The binder, a nanobody, covers a patch of strands and loops on a bacterial protein with a cyclophilin-like fold. The patch holds two tryptophans and a tyrosine, with charged side chains nearby. Every structure here is computed, and each effect reflects how a model rates the predicted interface, not a measurement.

Target sequence: MPDTVRLSIDYQTFEIALYDNATTRAMCAALPQTIAMTRWGGEYYGSFSTRIAVDSDRRSDFQPGEVALWPAGNAFCIFFGPTPVSTGETPRMASPGVAIGKIAGDIEALHEMDDDIVATLSK

Starting nanobody: QVQLQESGGGLVQAGGSLRLSCAASGSSGVIKNMGWYRQAPGKQREFVAISLGGITVYAGSVKGRFTISRDNAKNTVYLQMNSLEPEDTAVYYCNVNHRSRQYWGQGTQVTVSA

Predicted complex (target, then binder):
């Protein structure tokens, strides 16, 4: 399993530093993935094309720049701000999910992107 | 700009049912992210039920009793509330997320008497 994966949206490229768990290993085995994503507050979410195994270690609160699996939708999530279910200024997932990793570096471009995007995850 | 119109609140005895509606107007295209939230006096607003691209999530306190549904042709979201309890008394708000903006309804009062 690699230490990082690439996230590409339009002409922007981000590197994701991966956590090590059953979900990240399953995701990496299914790469590349092209994911149609929809904005929900400070989050983009979109379903993986294949079922991704769900690790047992789940949480609902994330930090800006974290990416995660939302099991209810089999969805890849990119957090960059509070969502409608947040109780404060940090991102909160609609229901508990699995942390995949964190984008290294600047995430400000995510705030300016369209409501609907197409993301590619690759090694 | 999206305008939201909530309806269906009222006074009901414990064990009763209500159906809330929220119609969204003034939008271009289908609204994908719609939901219901509530605020009881002196408490923080909490989510009740949300539909994210057709995937539903319920607060634990209402699961099995409330059902969210939607009519995409009308950009309308519904909340069927069954087996109501006094603890469900609150102002219920519709929320939609569309075009990178959040929109909140004016709220509809639900009061559940013992």
């Amino acid at each position: 399993m690699p230490d990082t994966v690439r996230l590409s949206i339009d002409y922007q490229t981000f590197e994701i530093a991966l956590y090590d768990n059953a979900t990240t290993r399953a995701m990496c085995a299914a790469l590349p993935q092209t994911i149609a994503m929809t904005r929900w507050g400070g989050e983009y979410y979109g379903s993986f094309s294949t079922r991704i195994a769900v690790d047992s270690d789940r949480r609902s609160d994330f930090q800006p720049g974290e990416v995660a699996l939302w099991p209810a939708g089999n969805a890849f999530c990119i957090f960059f701000g509070p969502t409608p279910v947040s109780t404060g200024e940090t991102p909160r997932m609609a229901s508990p999910g699995v942390a995949i990793g964190k984008i290294a570096g600047d995430i400000e471009a995510l705030h300016e992107m369209d409501d609907d995007i197409v993301a590619t995850l690759s090694k | 700009q999206v305008q939201l119109q909530e309806s269906g609140g009222g006074l009901v005895q414990a064990g009763g049912s209500l159906r809330l509606s929220c119609a969204a107007s003034g939008s271009s295209g289908v609204i994908k992210n719609m939901g219901w939230y509530r605020q009881a006096p002196g408490k923080q607003r909490e989510f009740v039920a949300i539909s994210l691209g057709g995937i539903t999530v319920y607060a634990g306190s209402v699961k099995g009793r409330f059902t969210i549904s939607r009519d995409n042709a009308k950009n309308t979201v519904y909340l069927q509330m069954n087996s109501l309890e006094p603890e469900d008394t609150a102002v219920y708000y519709c929320n939609v997320n569309h075009r990178s903006r959040q929109y909140w309804g004016q709220g509809t009062q639900v009061t559940v008497s013992a």

Residues are numbered sequentially along each chain, not by an antibody scheme. Each step makes swaps in the working design, the best nanobody so far, and is compared with it.

What does N97S do in CDR3, where Asn97 rests on target Trp40 and hydrogen-bonds to the Gly41 backbone? It gives a better predicted binder, which becomes the working design. Ser97 only grazes target Trp40, Gly41 and Pro84, so the contacts do not explain the gain.

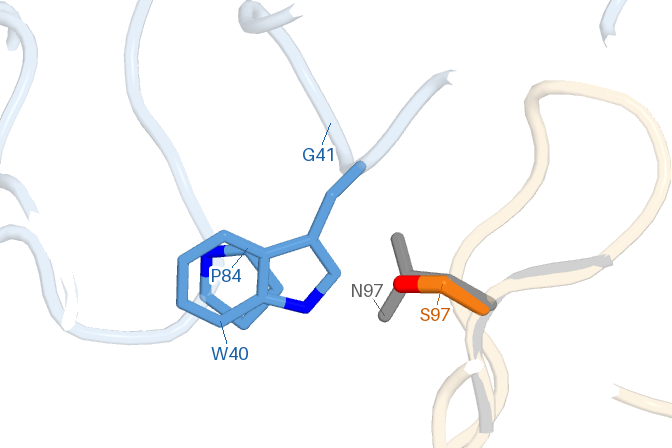
N97S beside target Trp40, Gly41 and Pro84, with the old side chain gray, the new one orange and target residues blue. In every panel, a dashed line is a polar contact in that particular model; only those that persist from model to model count as bonds in the text.

How does V57I fare in CDR2, where valine lies against target Trp70 and Ala94? Predicted affinity is about the same, and Val57 stays. Isoleucine also reaches target Ser95, and binder Ser100 gains a hydrogen bond to target Arg39, to no evident benefit.

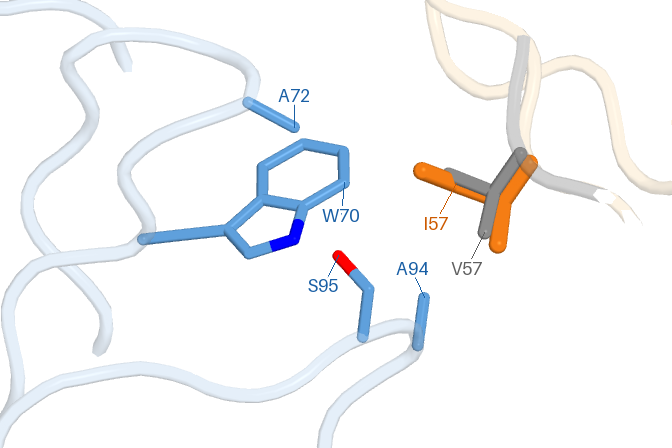
V57I with target Trp70, Ala94 and Ser95.

What happens with L52V and S97V together? In CDR2, Leu52 nestles against target Trp40, Tyr45 and Trp70, while Ser97 makes only glancing contact. The variant is far less likely to bind, by the model, which cannot place it reliably. Valine may be too short to span the three rings, though either swap could be responsible.

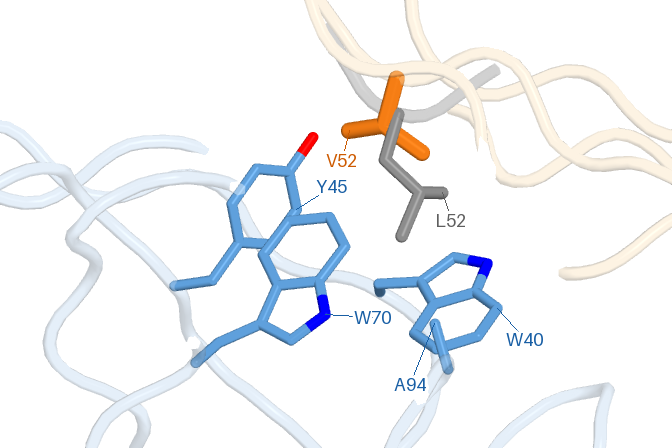
L52V laid onto the earlier pose, with target Trp40, Tyr45 and Trp70.

And N33T with L52F? Leu52 meets those three rings, while CDR1's Asn33 touches target Trp40 and hydrogen-bonds to Tyr45 and the Arg39 backbone. This is a far poorer predicted binder, with no dependable pose. Threonine may miss the hydrogen bonds, or phenylalanine may crowd the rings.

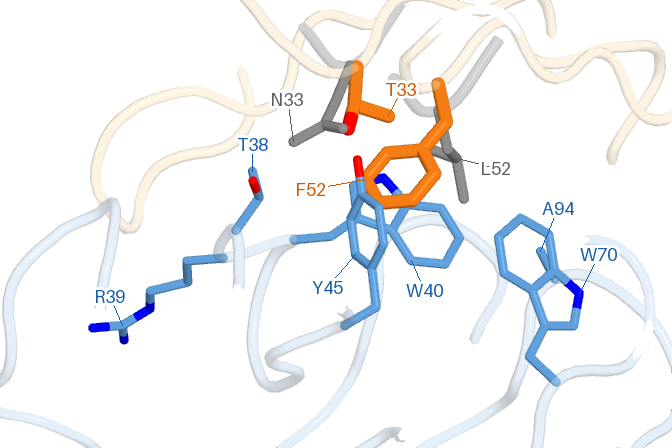
N33T and L52F laid onto the earlier pose, with target Arg39, Trp40, Tyr45 and Trp70.

What comes of V57Y, at the valine touching target Trp70 and Ala94? It is expected to reduce affinity sharply. Tyrosine loses both contacts and meets only target Ser95, while binder Ile55 slides from target Ala72 to Gly73. The ring is probably too bulky for a spot that accepts valine or isoleucine.

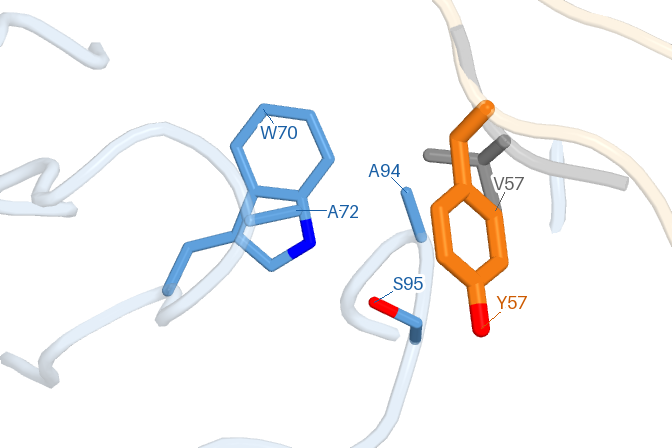
V57Y with target Trp70, Ala94 and Ser95.

How does L52K compare, replacing the leucine among the target's three rings? The result is a poorer predicted binder. Lysine keeps all three contacts and forms a salt bridge with target Glu43, and binder Ser97 gains a hydrogen bond to the target's Gly41 backbone. Shielding a charge from water in this oily setting probably costs more than those bonds repay.

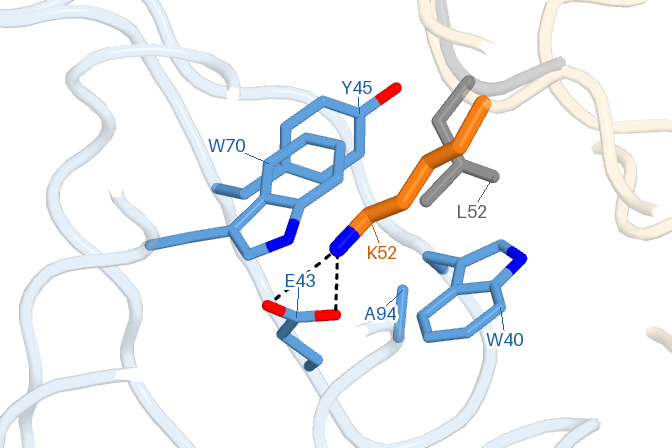
L52K with target Trp40, Glu43, Tyr45 and Trp70.

What about K32P with G53A? In CDR1, Lys32 touches target Thr38 and forms a salt bridge with Asp116; in CDR2, the Gly53 backbone hydrogen-bonds to target Tyr45. The variant is about as likely to bind, by the model, and is not kept. Proline retains only the Thr38 contact, while alanine keeps the bond and adds packing on Tyr45. The salt bridge may matter little, or the swaps may offset each other.

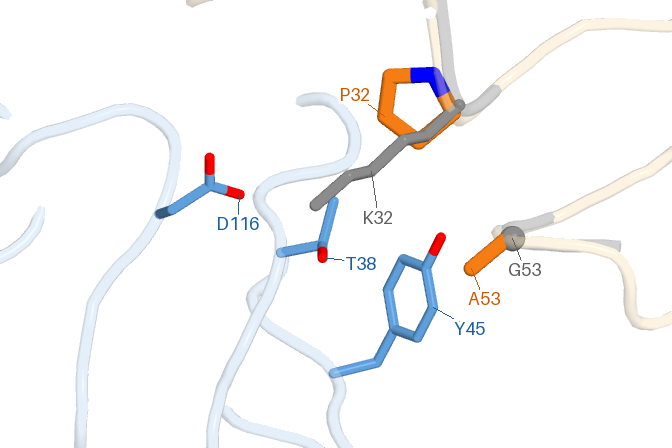
K32P and G53A with target Thr38, Tyr45 and Asp116.

What follows from N33G, at the asparagine linking target Arg39, Trp40 and Tyr45? Expected affinity falls steeply, and no reliable pose emerges. Glycine has no side chain to bond or pack with, and since this swap comes alone, it marks Asn33 as a likely anchor.

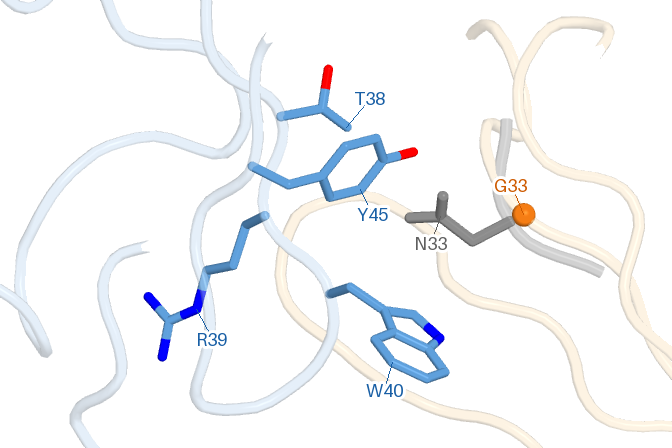
N33G laid onto the earlier pose, with target Arg39, Trp40 and Tyr45.

How do L52R and G53E fare, replacing the leucine among the rings and the glycine bonded to target Tyr45? They make a much poorer predicted binder. Arginine keeps the ring contacts and pairs with target Glu43, and glutamate touches target Tyr45 and Trp70, but binder Asn33 loses its bond to the target's Arg39 backbone. Two long, charged side chains may disturb the surrounding fit.

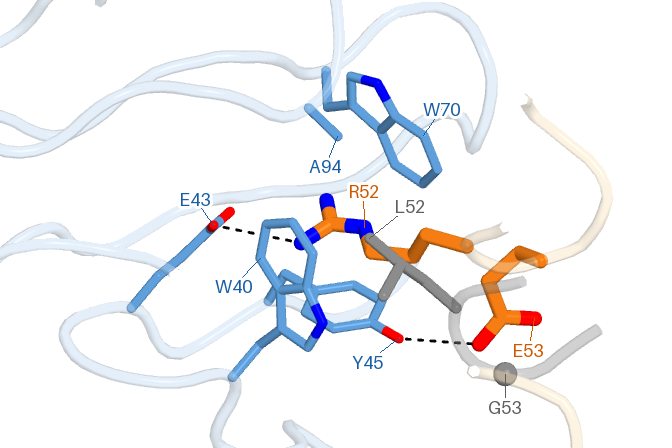
L52R and G53E with target Trp40, Glu43, Tyr45 and Trp70.

What do G53N and R99N bring? Gly53 bonds to target Tyr45, while CDR3's Arg99 lies against target Asp115 and bonds to it through the backbone. The pair is expected to enhance affinity and enters the working design. Both backbone bonds survive, Asn53 adds packing on Tyr45, binder Ile55 reaches target Gly73, and binder Ser100 bonds to target Arg39. A snugger fit may explain the gain, but neither swap can be credited alone.

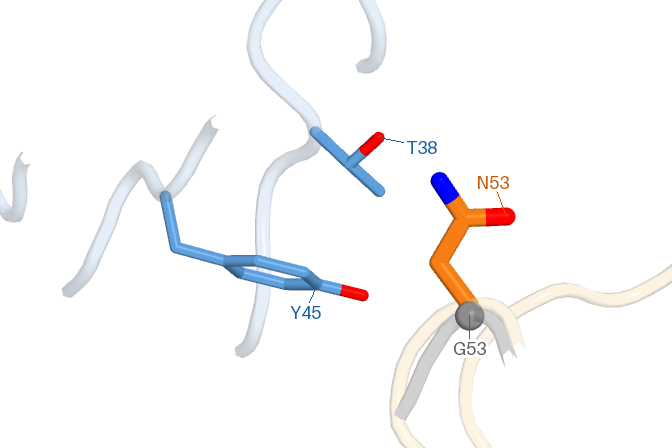
G53N with target Thr38 and Tyr45.

What happens with N53F and S97G, when Asn53 bonds to and rests on target Tyr45, and Ser97 skims target Arg39, Trp40 and Gly41? By the model, binding becomes far less likely. Phenylalanine touches Tyr45 without the backbone bond, glycine makes no lasting contact, and binder Ser100 loses its bond to Arg39. The large ring may push CDR2 out of position, though glycine could also loosen CDR3.

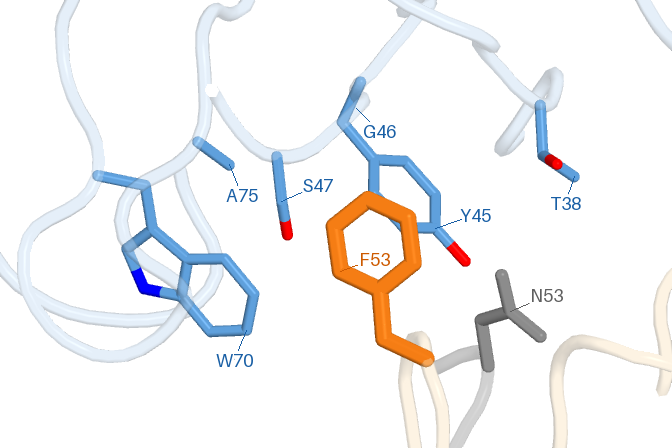
N53F with target Tyr45, Ser47 and Trp70.

How about N33L with S97Q, changing the asparagine bonded to target Arg39 and Tyr45 and the lightly touching serine? Predicted binding is far poorer, and the model settles on no trustworthy pose. Leucine's side chain cannot form hydrogen bonds, which fits the other losses at position 33, although glutamine may contribute.

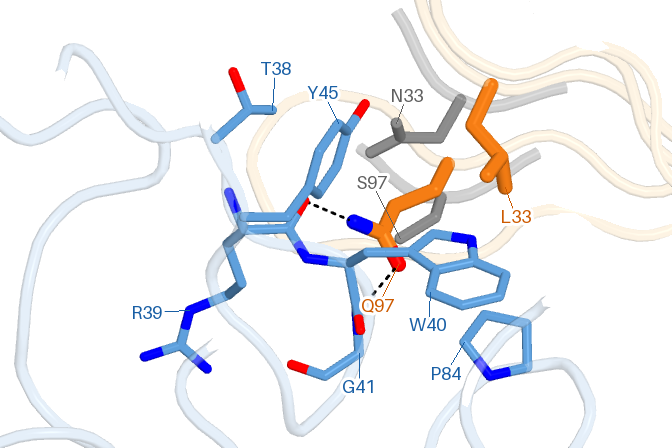
N33L and S97Q with target Arg39, Trp40, Gly41 and Tyr45.

What is the effect of I55L with S97A? In CDR2, Ile55 covers target Trp70, Ala72 and Gly73, while Ser97 only brushes the surface. Together the swaps are expected to reduce affinity. Leucine loses the Ala72 contact, and alanine just grazes target Trp40 and Pro84. Either isoleucine's shape or serine's hydroxyl may be missed.

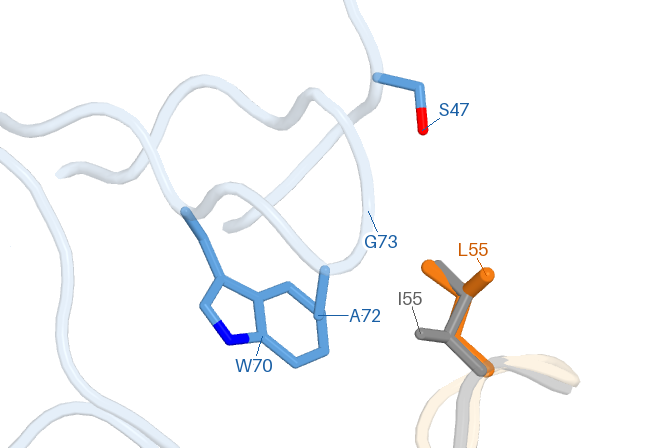
I55L with target Trp70, Ala72 and Gly73.

And L52N with I55F, changing two CDR2 residues that both lean on target Trp70? A far poorer predicted binder results. Of the target's three rings, Asn52 touches only Trp40; Phe55 misses target Ala72, and binder Asn53 loses its backbone bond to target Tyr45. The loop seems to lose its close hydrophobic fit.

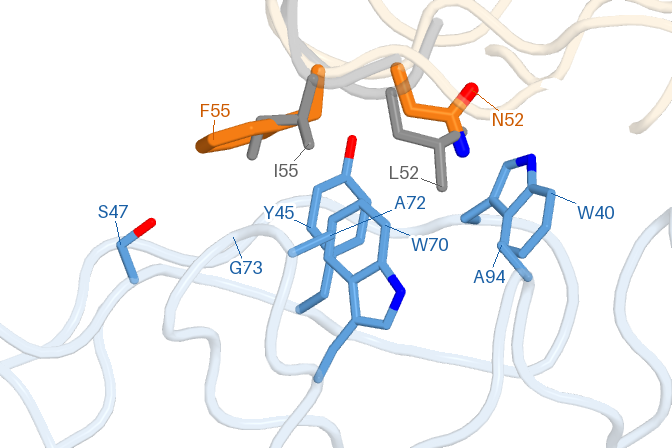
L52N and I55F with target Trp40, Tyr45, Trp70 and Ala72.

What do G29R and S100K do? In CDR1, Gly29 has no stable target contact; in CDR3, Ser100 hydrogen-bonds to target Arg39 and Asp115. The variant is more likely to bind, by the model, and becomes the working design. Arg29 finds no stable contact either, while Lys100 keeps the backbone bond to Asp115 and lies against Arg39 despite their like charges. These contacts do not explain the gain, though added positive charge might suit the target's nearby acidic residues.

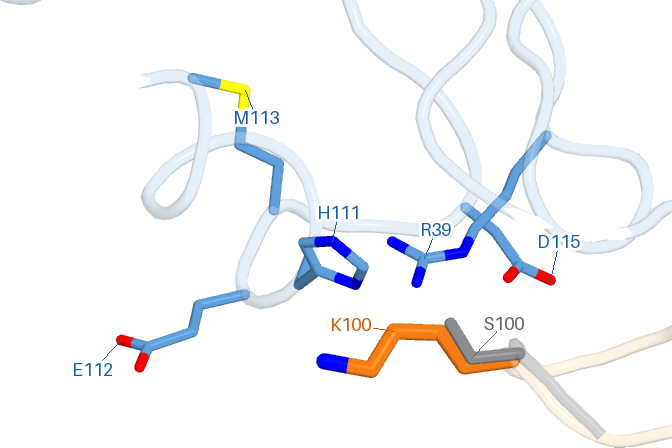
S100K with target Arg39, Glu112 and Asp115.

How do I55V and S97Q compare, given Ile55's contacts with target Trp70, Ala72 and Gly73 and Ser97's faint ones? They yield a poorer predicted binder. Valine keeps all three partners and glutamine settles on target Trp40, so the contacts offer no clear explanation.

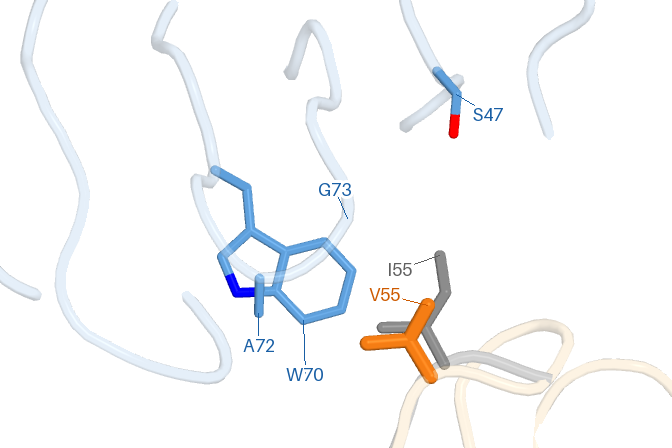
I55V with target Trp70, Ala72 and Gly73.

What does L52Y do to the leucine's seat among target Trp40, Tyr45 and Trp70? It is expected to reduce affinity greatly. The nanobody shifts, with Tyr52 touching target Thr38 and Tyr45 and hydrogen-bonding to target Ser47. New framework contacts form, but binder Asn33 loses its hold on target Arg39 and Trp40. Tyrosine is probably too large for the original space.

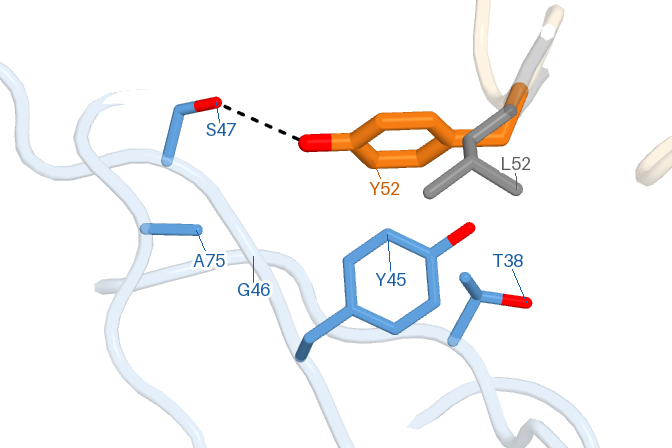
L52Y with target Thr38, Tyr45 and Ser47, the old binder laid onto the new pose.

The best design overall carries G29R, G53N, N97S, R99N and S100K. It is a far better predicted binder than the starting nanobody, and its interface is modelled with confidence.

Final nanobody: QVQLQESGGGLVQAGGSLRLSCAASGSSRVIKNMGWYRQAPGKQREFVAISLNGITVYAGSVKGRFTISRDNAKNTVYLQMNSLEPEDTAVYYCNVSHNKRQYWGQGTQVTVSA

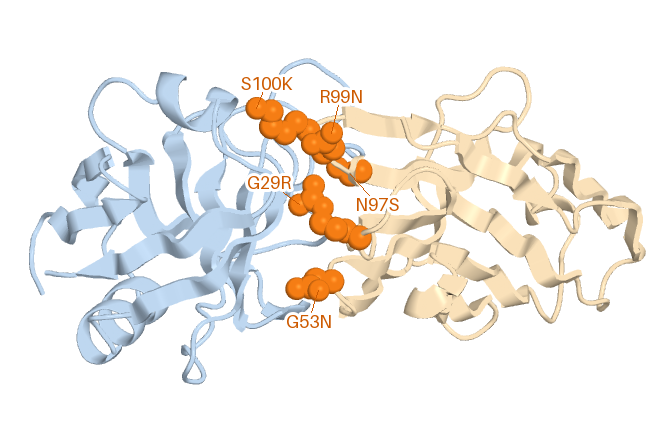
The final complex, with the target pale blue, the binder pale orange and side chains that differ from the start as orange spheres.

The predictions favor a binder built around the target's Trp40, Tyr45 and Trp70, with leucine at binder position 52 among the rings and asparagine at 33 bonding to Tyr45 and the Arg39 backbone. Beside target Trp70, they prefer isoleucine at 55 and valine or isoleucine at 57. Position 53 suits a small or modest side chain that preserves the backbone bond to Tyr45, and serine does best at 97. Binder positions 99 and 100 tolerate new side chains while their backbones hold target Asp115, and framework Tyr37 and Phe47 stay on the target's Pro84–Val85 loop. Avoid replacing Asn33, putting charge at 52, or placing aromatic rings at 52 or 57; rings at 53 and 55 are also suspect, though seen only alongside other swaps.